Tuning an antibody against SepF, one side chain at a time

SepF is a bacterial cell division protein, and the sequence used here may cover just one domain of it. The site is a helical surface where hydrophobic F20, L24, V27, L28, F54, A61 and L62 mix with G57, G58 and polar residues such as E21, E25, R31, D46, Q47 and R50.

The target sequence: MSFSHSDGWHDVIVMTPQRFEEGLEAVLAVRDQRTVLLNLSRMDPDQAQRTADFVSGGVHALDGHQQRVGENVLLFAPASIRLDWLSRADQSPDPDTGHP

The starting antibody Fv: VH: QVQLQQSGAEVKKPGSSVKVSCKASGGSFSRTIISWVRQAPGQGLEWMGGILPIDEITNYAQKFQGRVTITADESTSTAYMELSSLRSEDTAVYYCAQFDFKIQALAYWGKGTLVTVSS VL: SYVLTQPPSASGTPGQRVAISCSGSNSNLRGIDVHWYQQLPGAAPKLLIYSNNKRASGVPDRFSGSNSGTSASLAISRLQSEDEADYYCAAPGGEFMSVVFGGGTKVTVL

Predicted starting complex, target first:
Amino acid sequence: MSFSHSDGWHDVIVMTPQRFEEGLEAVLAVRDQRTVLLNLSRMDPDQAQRTADFVSGGVHALDGHQQRVGENVLLFAPASIRLDWLSRADQSPDPDTGHP
Amino acid sequence: QVQLQQSGAEVKKPGSSVKVSCKASGGSFSRTIISWVRQAPGQGLEWMGGILPIDEITNYAQKFQGRVTITADESTSTAYMELSSLRSEDTAVYYCAQFDFKIQALAYWGKGTLVTVSS
Amino acid sequence: SYVLTQPPSASGTPGQRVAISCSGSNSNLRGIDVHWYQQLPGAAPKLLIYSNNKRASGVPDRFSGSNSGTSASLAISRLQSEDEADYYCAAPGGEFMSVVFGGGTKVTVL
Repeated sequence: MSFSHSDGWHDVIVMTPQRFEEGLEAVLAVRDQRTVLLNLSRMDPDQAQRTADFVSGGVHALDGHQQRVGENVLLFAPASIRLDWLSRADQSPDPDTGHP
Repeated sequence: QVQLQQSGAEVKKPGSSVKVSCKASGGSFSRTIISWVRQAPGQGLEWMGGILPIDEITNYAQKFQGRVTITADESTSTAYMELSSLRSEDTAVYYCAQFDFKIQALAYWGKGTLVTVSS
Repeated sequence: SYVLTQPPSASGTPGQRVAISCSGSNSNLRGIDVHWYQQLPGAAPKLLIYSNNKRASGVPDRFSGSNSGTSASLAISRLQSEDEADYYCAAPGGEFMSVVFGGGTKVTVL
């Protein structure tokens, strides 16, 4: 499913890194205006945390967005992409519905 | 392997600025992190900030926020650190260091640039 | 405000074992990668140990590191006169790209 602001198609990259250095590619993908689903389940817990922290920091420096979507799964999106969660499926986006 | 060549020693007056260069060779400059670390005479190591050159993403230690600017030129593989509003306590050796993603540490260091701030 | 604390000095005679401690804020280094740097007089720091216990390339096996979860330690066995240097522990800081260094330990070879 597309995560677009009514732009139509948007690239979403699913990454399942095994090593910390692969986290750089996630940051660069967000810089290139792609949304990244980062699955850390194949990493040692300590390395997964370090990778999550690194990618989160890099994406934050790009003014991007992040959301935890599973125990070991994070979503990262560029600043230009609005994250809206379908936990309220069938709703139109409404800025007053529990968003800070 | 990775080598970091820093610019020469500088003597500066209080209130002025200094810009130290760090030229990298033997690696992938744009896809690494270059950090700046200073050491005042007889003191320990102090992280000042870093840059990821491919995006020019920077972060600075709070102590230096507003006075330090770190930049990079990918075409020359050179990082720069500029420190403004110099005071005598800024007298120090300034090192650049390169992060190694496999090691997850600052693995490669320049030889340092002595900056002396005196009237 | 994360702080790494080291003793200011340590000493030994040639052939002995010297250990240097590094403790984090609230005695907590759990899950933290601690690195160790050697700084010979007049020289830049050199990476010695990374990720708690891994030796950097070219580092003799008489250097070893550990992290108990409450403190980290650098040990120098078979101490030699050329080991006289300042030693710094380091860890990732809380901010992106940031590094926290310990205050340093001067090792003297008697």

Antibody residues are marked VH or VL and numbered sequentially along each chain; unmarked residues belong to SepF. Every structure and outcome here comes from computation, with nothing measured at the bench. Each variant is compared with the parent, the best design up to that point.

What happens with VL I32Y, in CDR-L1? The change is predicted to be tolerated, and the parent stays. Isoleucine only grazes R50, and tyrosine does the same, so the ring finds little to do. A distant salt bridge between VH D55 and R31 disappears without evident cost.

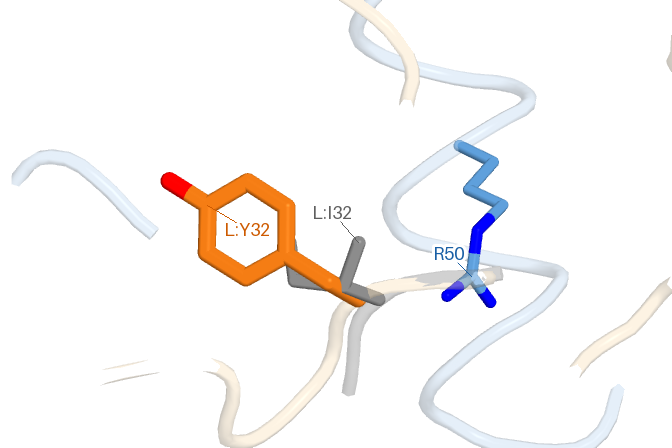
VL I32Y beside SepF R50, with the old side chain in gray, the new one in orange and target residues in blue. Dashes in these pictures mark polar contacts in a single prediction; the text follows the consensus of the predictions, so the two can differ.

How does VL F96L fare in CDR-L3? It scores far below the parent and is dropped. Phenylalanine lies against F54, G57 and G58, where the glycines leave the helix open to a flat ring. Leucine yields no reliable model of the complex, so there are no new contacts to explain the drop.

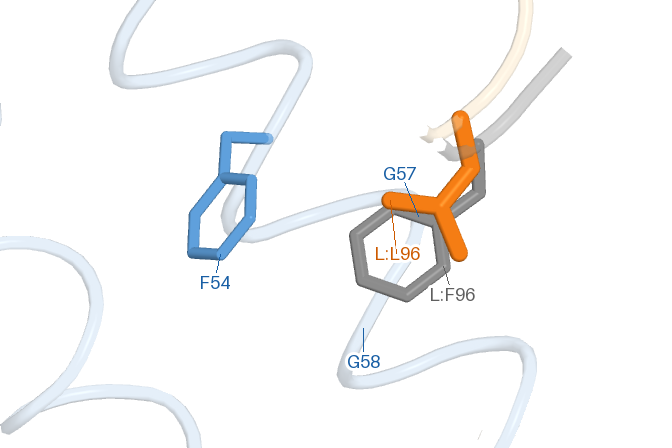
VL F96L with SepF F54, G57 and G58.

What about VH L52Y, in CDR-H2? It is predicted to be severely damaging. The parent's leucine rests on L24, while the tyrosine variant cannot be placed on the target with confidence. A large ring with a polar tip may be hard to accommodate here, though that is only an inference.

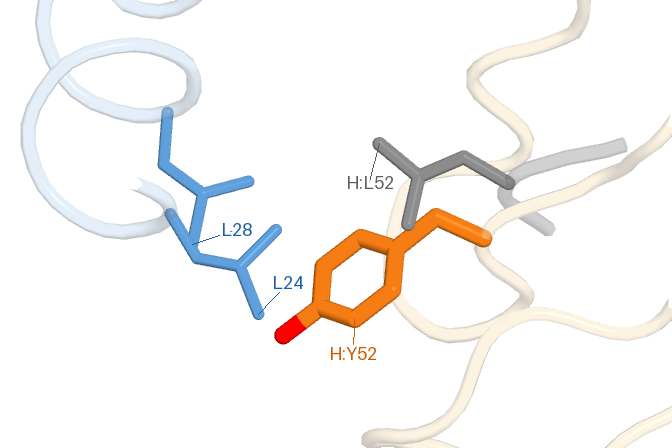
VH L52Y near SepF L24 and L28.

And VH L52I? Predicted affinity increases sharply, and this variant becomes the parent. Isoleucine touches L24 just as leucine did, but its surroundings shift: VH I57 reaches R31, and VL F96 reaches A61. Meanwhile R31 loses its backbone hydrogen bond with VH I54 and its salt bridge with VH D55, which now sits near the like-charged D32. Branching closer to the backbone may seat the loop better, but this mixed set of contacts does not account for so large a gain.

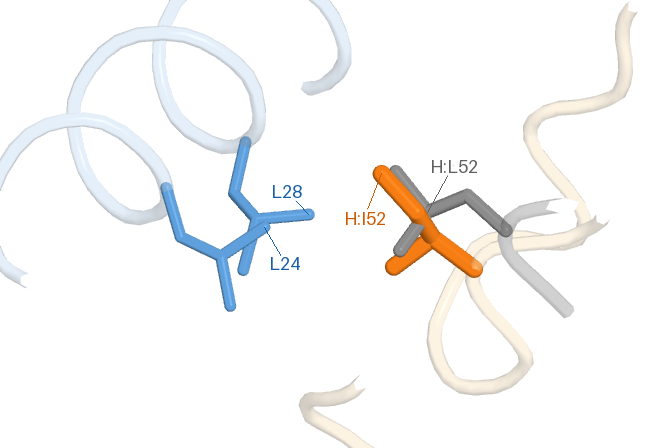
VH L52I near SepF L24 and L28.

What does VH D55L do in the same loop? It is predicted to boost binding and is carried forward alongside VH I52. Aspartate lay against R31, close to the negative D32. Leucine removes that likely repulsion and nestles against V27, L28 and R31, a plausible source of the gain. Around it, VH I54 regains its hydrogen bond, VH I57 trades R31 for G58, and VH I52 moves from L24 to F54, which VH I33 no longer touches.

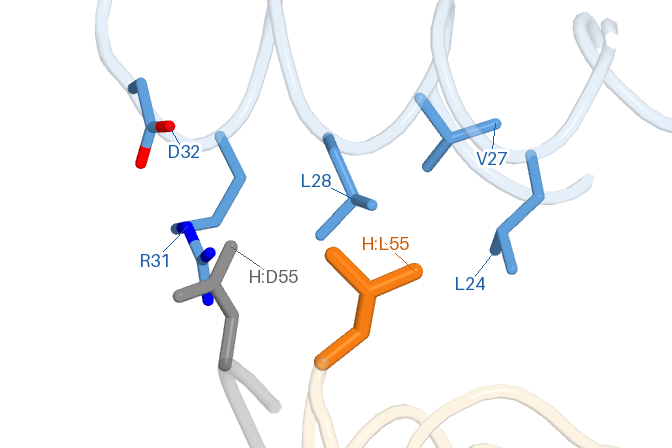
VH D55L with SepF L24, V27, L28, R31 and D32.

How does VH L55H compare? It scores below the leucine parent. Histidine keeps touching R31 and forms a hydrogen bond with D32, but gives up V27 and L28. VH I52 returns to L24, VH I54 loses its hydrogen bond and VH I57 leaves G58. The new polar contact apparently cannot repay the lost hydrophobic packing.

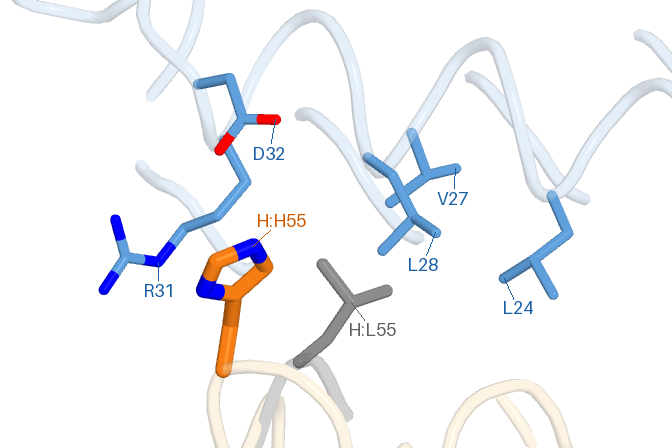
VH L55H with SepF L24, V27, L28, R31 and D32.

What comes of VH F101L, in CDR-H3? Predicted affinity hardly moves, so phenylalanine stays. The ring spans F20, E21, L24 and F54, whereas leucine reaches only E21 and L24. VH F99 also lets go of F20, while VH K102 picks up E21. The ring's full reach seems less important than its central position suggests.

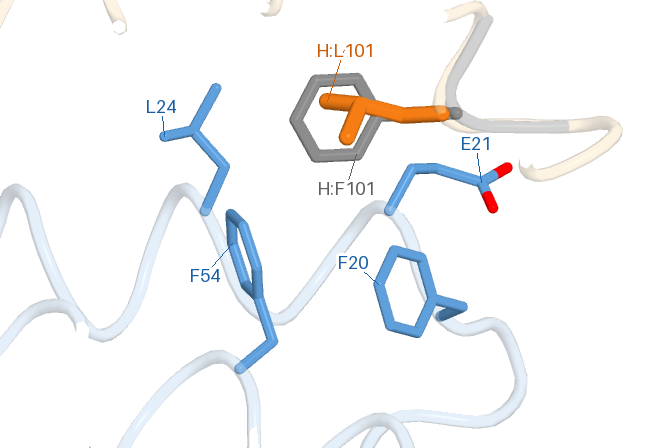
VH F101L among SepF F20, E21, L24 and F54.

Where does VH L55W land? It is predicted to bind far worse than the parent. Tryptophan touches L28 and R31 but misses V27, and the neighbors rearrange just as they did with histidine. Both rings seem unable to settle where leucine does, suggesting that shape matters here as well as hydrophobicity.

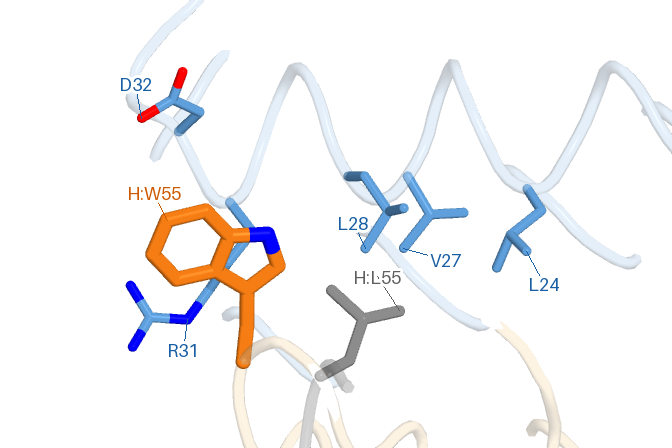
VH L55W with SepF L24, V27, L28, R31 and D32.

What is the effect of VL D33E, in CDR-L1? It scores level with the parent and is not kept. Both acids lie against R50 and form a salt bridge with it, the flexible arginine presumably accommodating the extra length. A new contact between VH R31 and L24 brings no clear benefit.

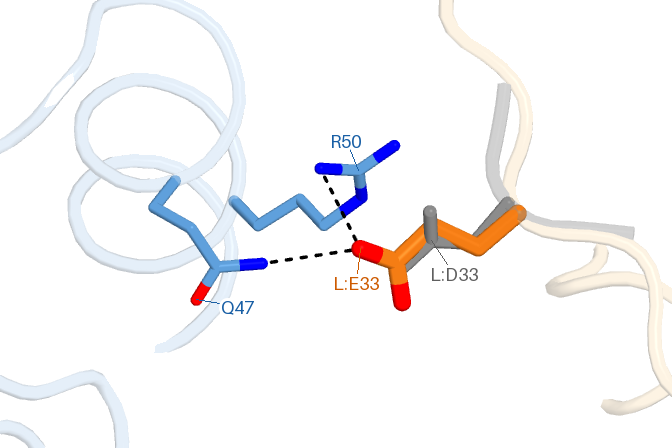
VL D33E near SepF Q47 and R50.

How does VH I57F turn out, in CDR-H2? The change is predicted to diminish binding greatly. Isoleucine fits against G58, A61 and L62, but phenylalanine retains only A61, and VH I52 loses F54. The bigger side chain covers less of the target, probably because a rigid ring cannot tuck in against this stretch of helix.

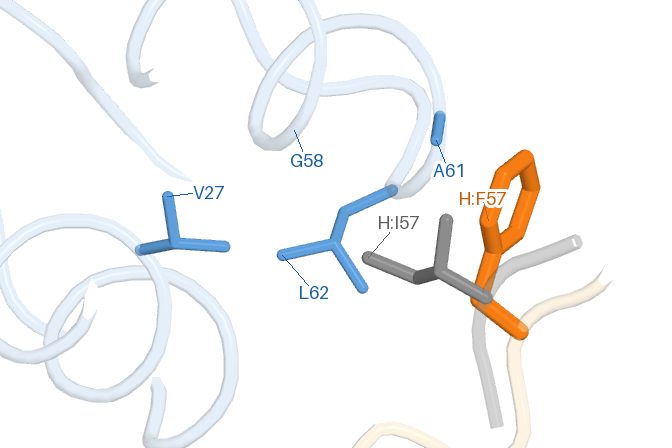
VH I57F with SepF V27, G58, A61 and L62.

What about VL F96Y? It is predicted to be tolerated, with no advantage to carry forward. Tyrosine preserves the packing on F54, G57 and G58 and adds hydrogen bonding to the backbone of F54 and G58, while VH R31 picks up L24. The cost of taking a hydroxyl out of water may cancel what those bonds provide.

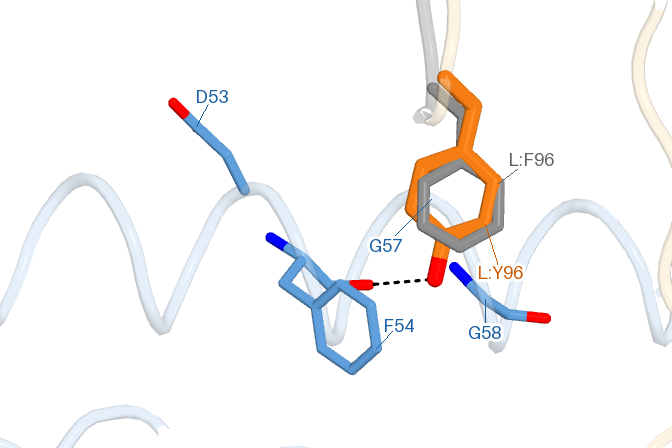
VL F96Y with SepF D53, F54, G57 and G58.

What does VL I32E do? Predicted binding is essentially unchanged, and isoleucine remains. Although glutamate could in principle pair with R50, it merely brushes the arginine, as isoleucine and tyrosine did. This position appears too peripheral for its chemistry to matter much.

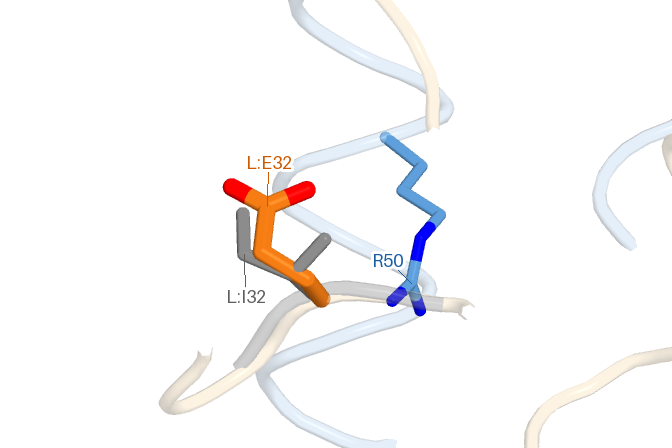
VL I32E beside SepF R50.

How does VL G31L fare next door? It scores about the same as the parent and is set aside. Glycine's backbone hydrogen bond with R50 is lost, and leucine finds no lasting contact. However, VL R30 forms a salt bridge with D46 and VL I32 also meets that residue, which may compensate.

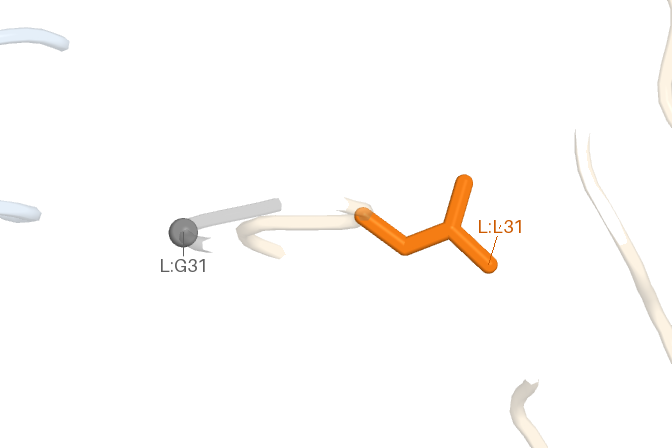
VL G31L, with the old binder laid onto the new pose and no SepF residue close enough to draw.

And VL G31Q? This change is predicted to be neutral, so glycine stays. Glutamine preserves the backbone hydrogen bond with R50 and adds a contact with D46. Extra contact along this polar edge seems to count for little.

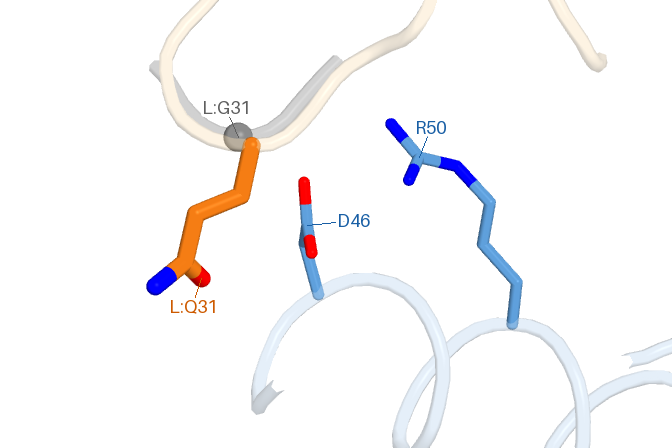
VL G31Q with SepF D46 and R50.

What happens when VL F96L is made in the current parent? This time it is predicted to be tolerated, though it is not adopted. Leucine holds on to F54 and G57 and loses G58. The same change scored far below the starting design, which lacked VH I52 and VH L55. Together those residues may anchor the complex enough to make the ring dispensable, but neither can be credited alone.

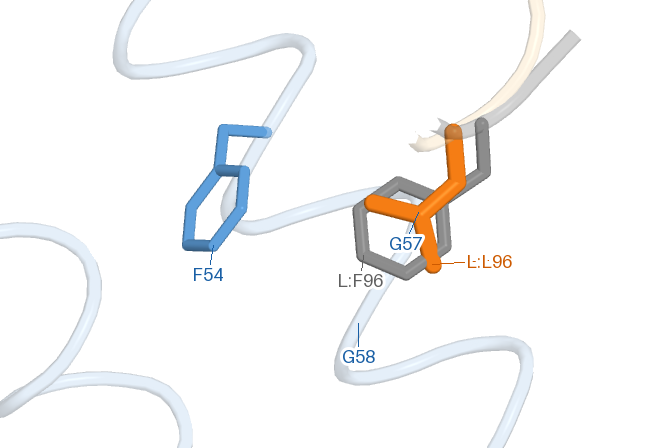
VL F96L with SepF F54, G57 and G58.

What comes of VH I54V, in CDR-H2? Predicted affinity holds steady, and the parent is retained. Valine, like isoleucine, rests on L28 and keeps the backbone hydrogen bond with R31. The extra carbon of isoleucine appears to add little.

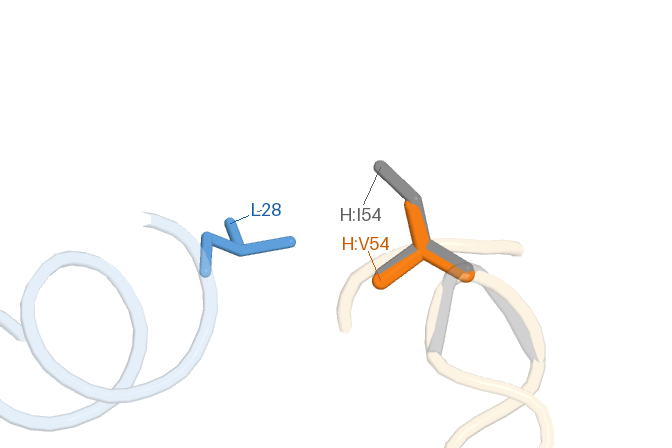
VH I54V beside SepF L28.

The best design overall carries VH L52I and VH D55L. It scores far above the start, and its interface is modelled with confidence.

Its sequence: VH: QVQLQQSGAEVKKPGSSVKVSCKASGGSFSRTIISWVRQAPGQGLEWMGGIIPILEITNYAQKFQGRVTITADESTSTAYMELSSLRSEDTAVYYCAQFDFKIQALAYWGKGTLVTVSS VL: SYVLTQPPSASGTPGQRVAISCSGSNSNLRGIDVHWYQQLPGAAPKLLIYSNNKRASGVPDRFSGSNSGTSASLAISRLQSEDEADYYCAAPGGEFMSVVFGGGTKVTVL

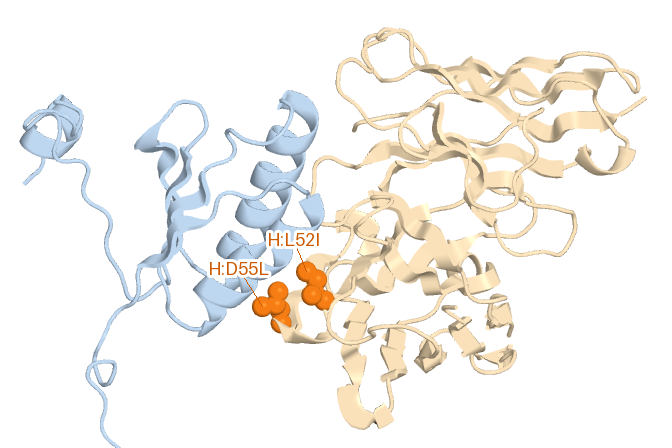
The final complex, with SepF in pale blue, the antibody in pale orange and the side chains that differ from the start as orange spheres.

So what does SepF want from a binder? The predictions favor medium-sized aliphatic side chains across CDR-H2: isoleucine at VH 52 against F54, isoleucine or valine at VH 54 against L28, leucine at VH 55 against V27, L28 and R31, and isoleucine at VH 57 against G58, A61 and L62. They disfavor every ring tried at VH 52, 55 and 57, as well as an acid at VH 55, next to D32.

Elsewhere the predictions allow more choice. VH 101 takes phenylalanine or leucine near L24. VL 96 takes phenylalanine or tyrosine over F54 and the glycines, with leucine tolerated only in the improved background. Either acid at VL 33 pairs with R50, while VL 31 and 32 accept varied side chains without gain. VH R31 with E25, VH F99 with F20, and VH Q104 with F20 and Q47 complete the modelled interface, though their importance is untested. Above all, the predictions favor a close hydrophobic fit in CDR-H2 over added bulk or extra hydrogen bonds.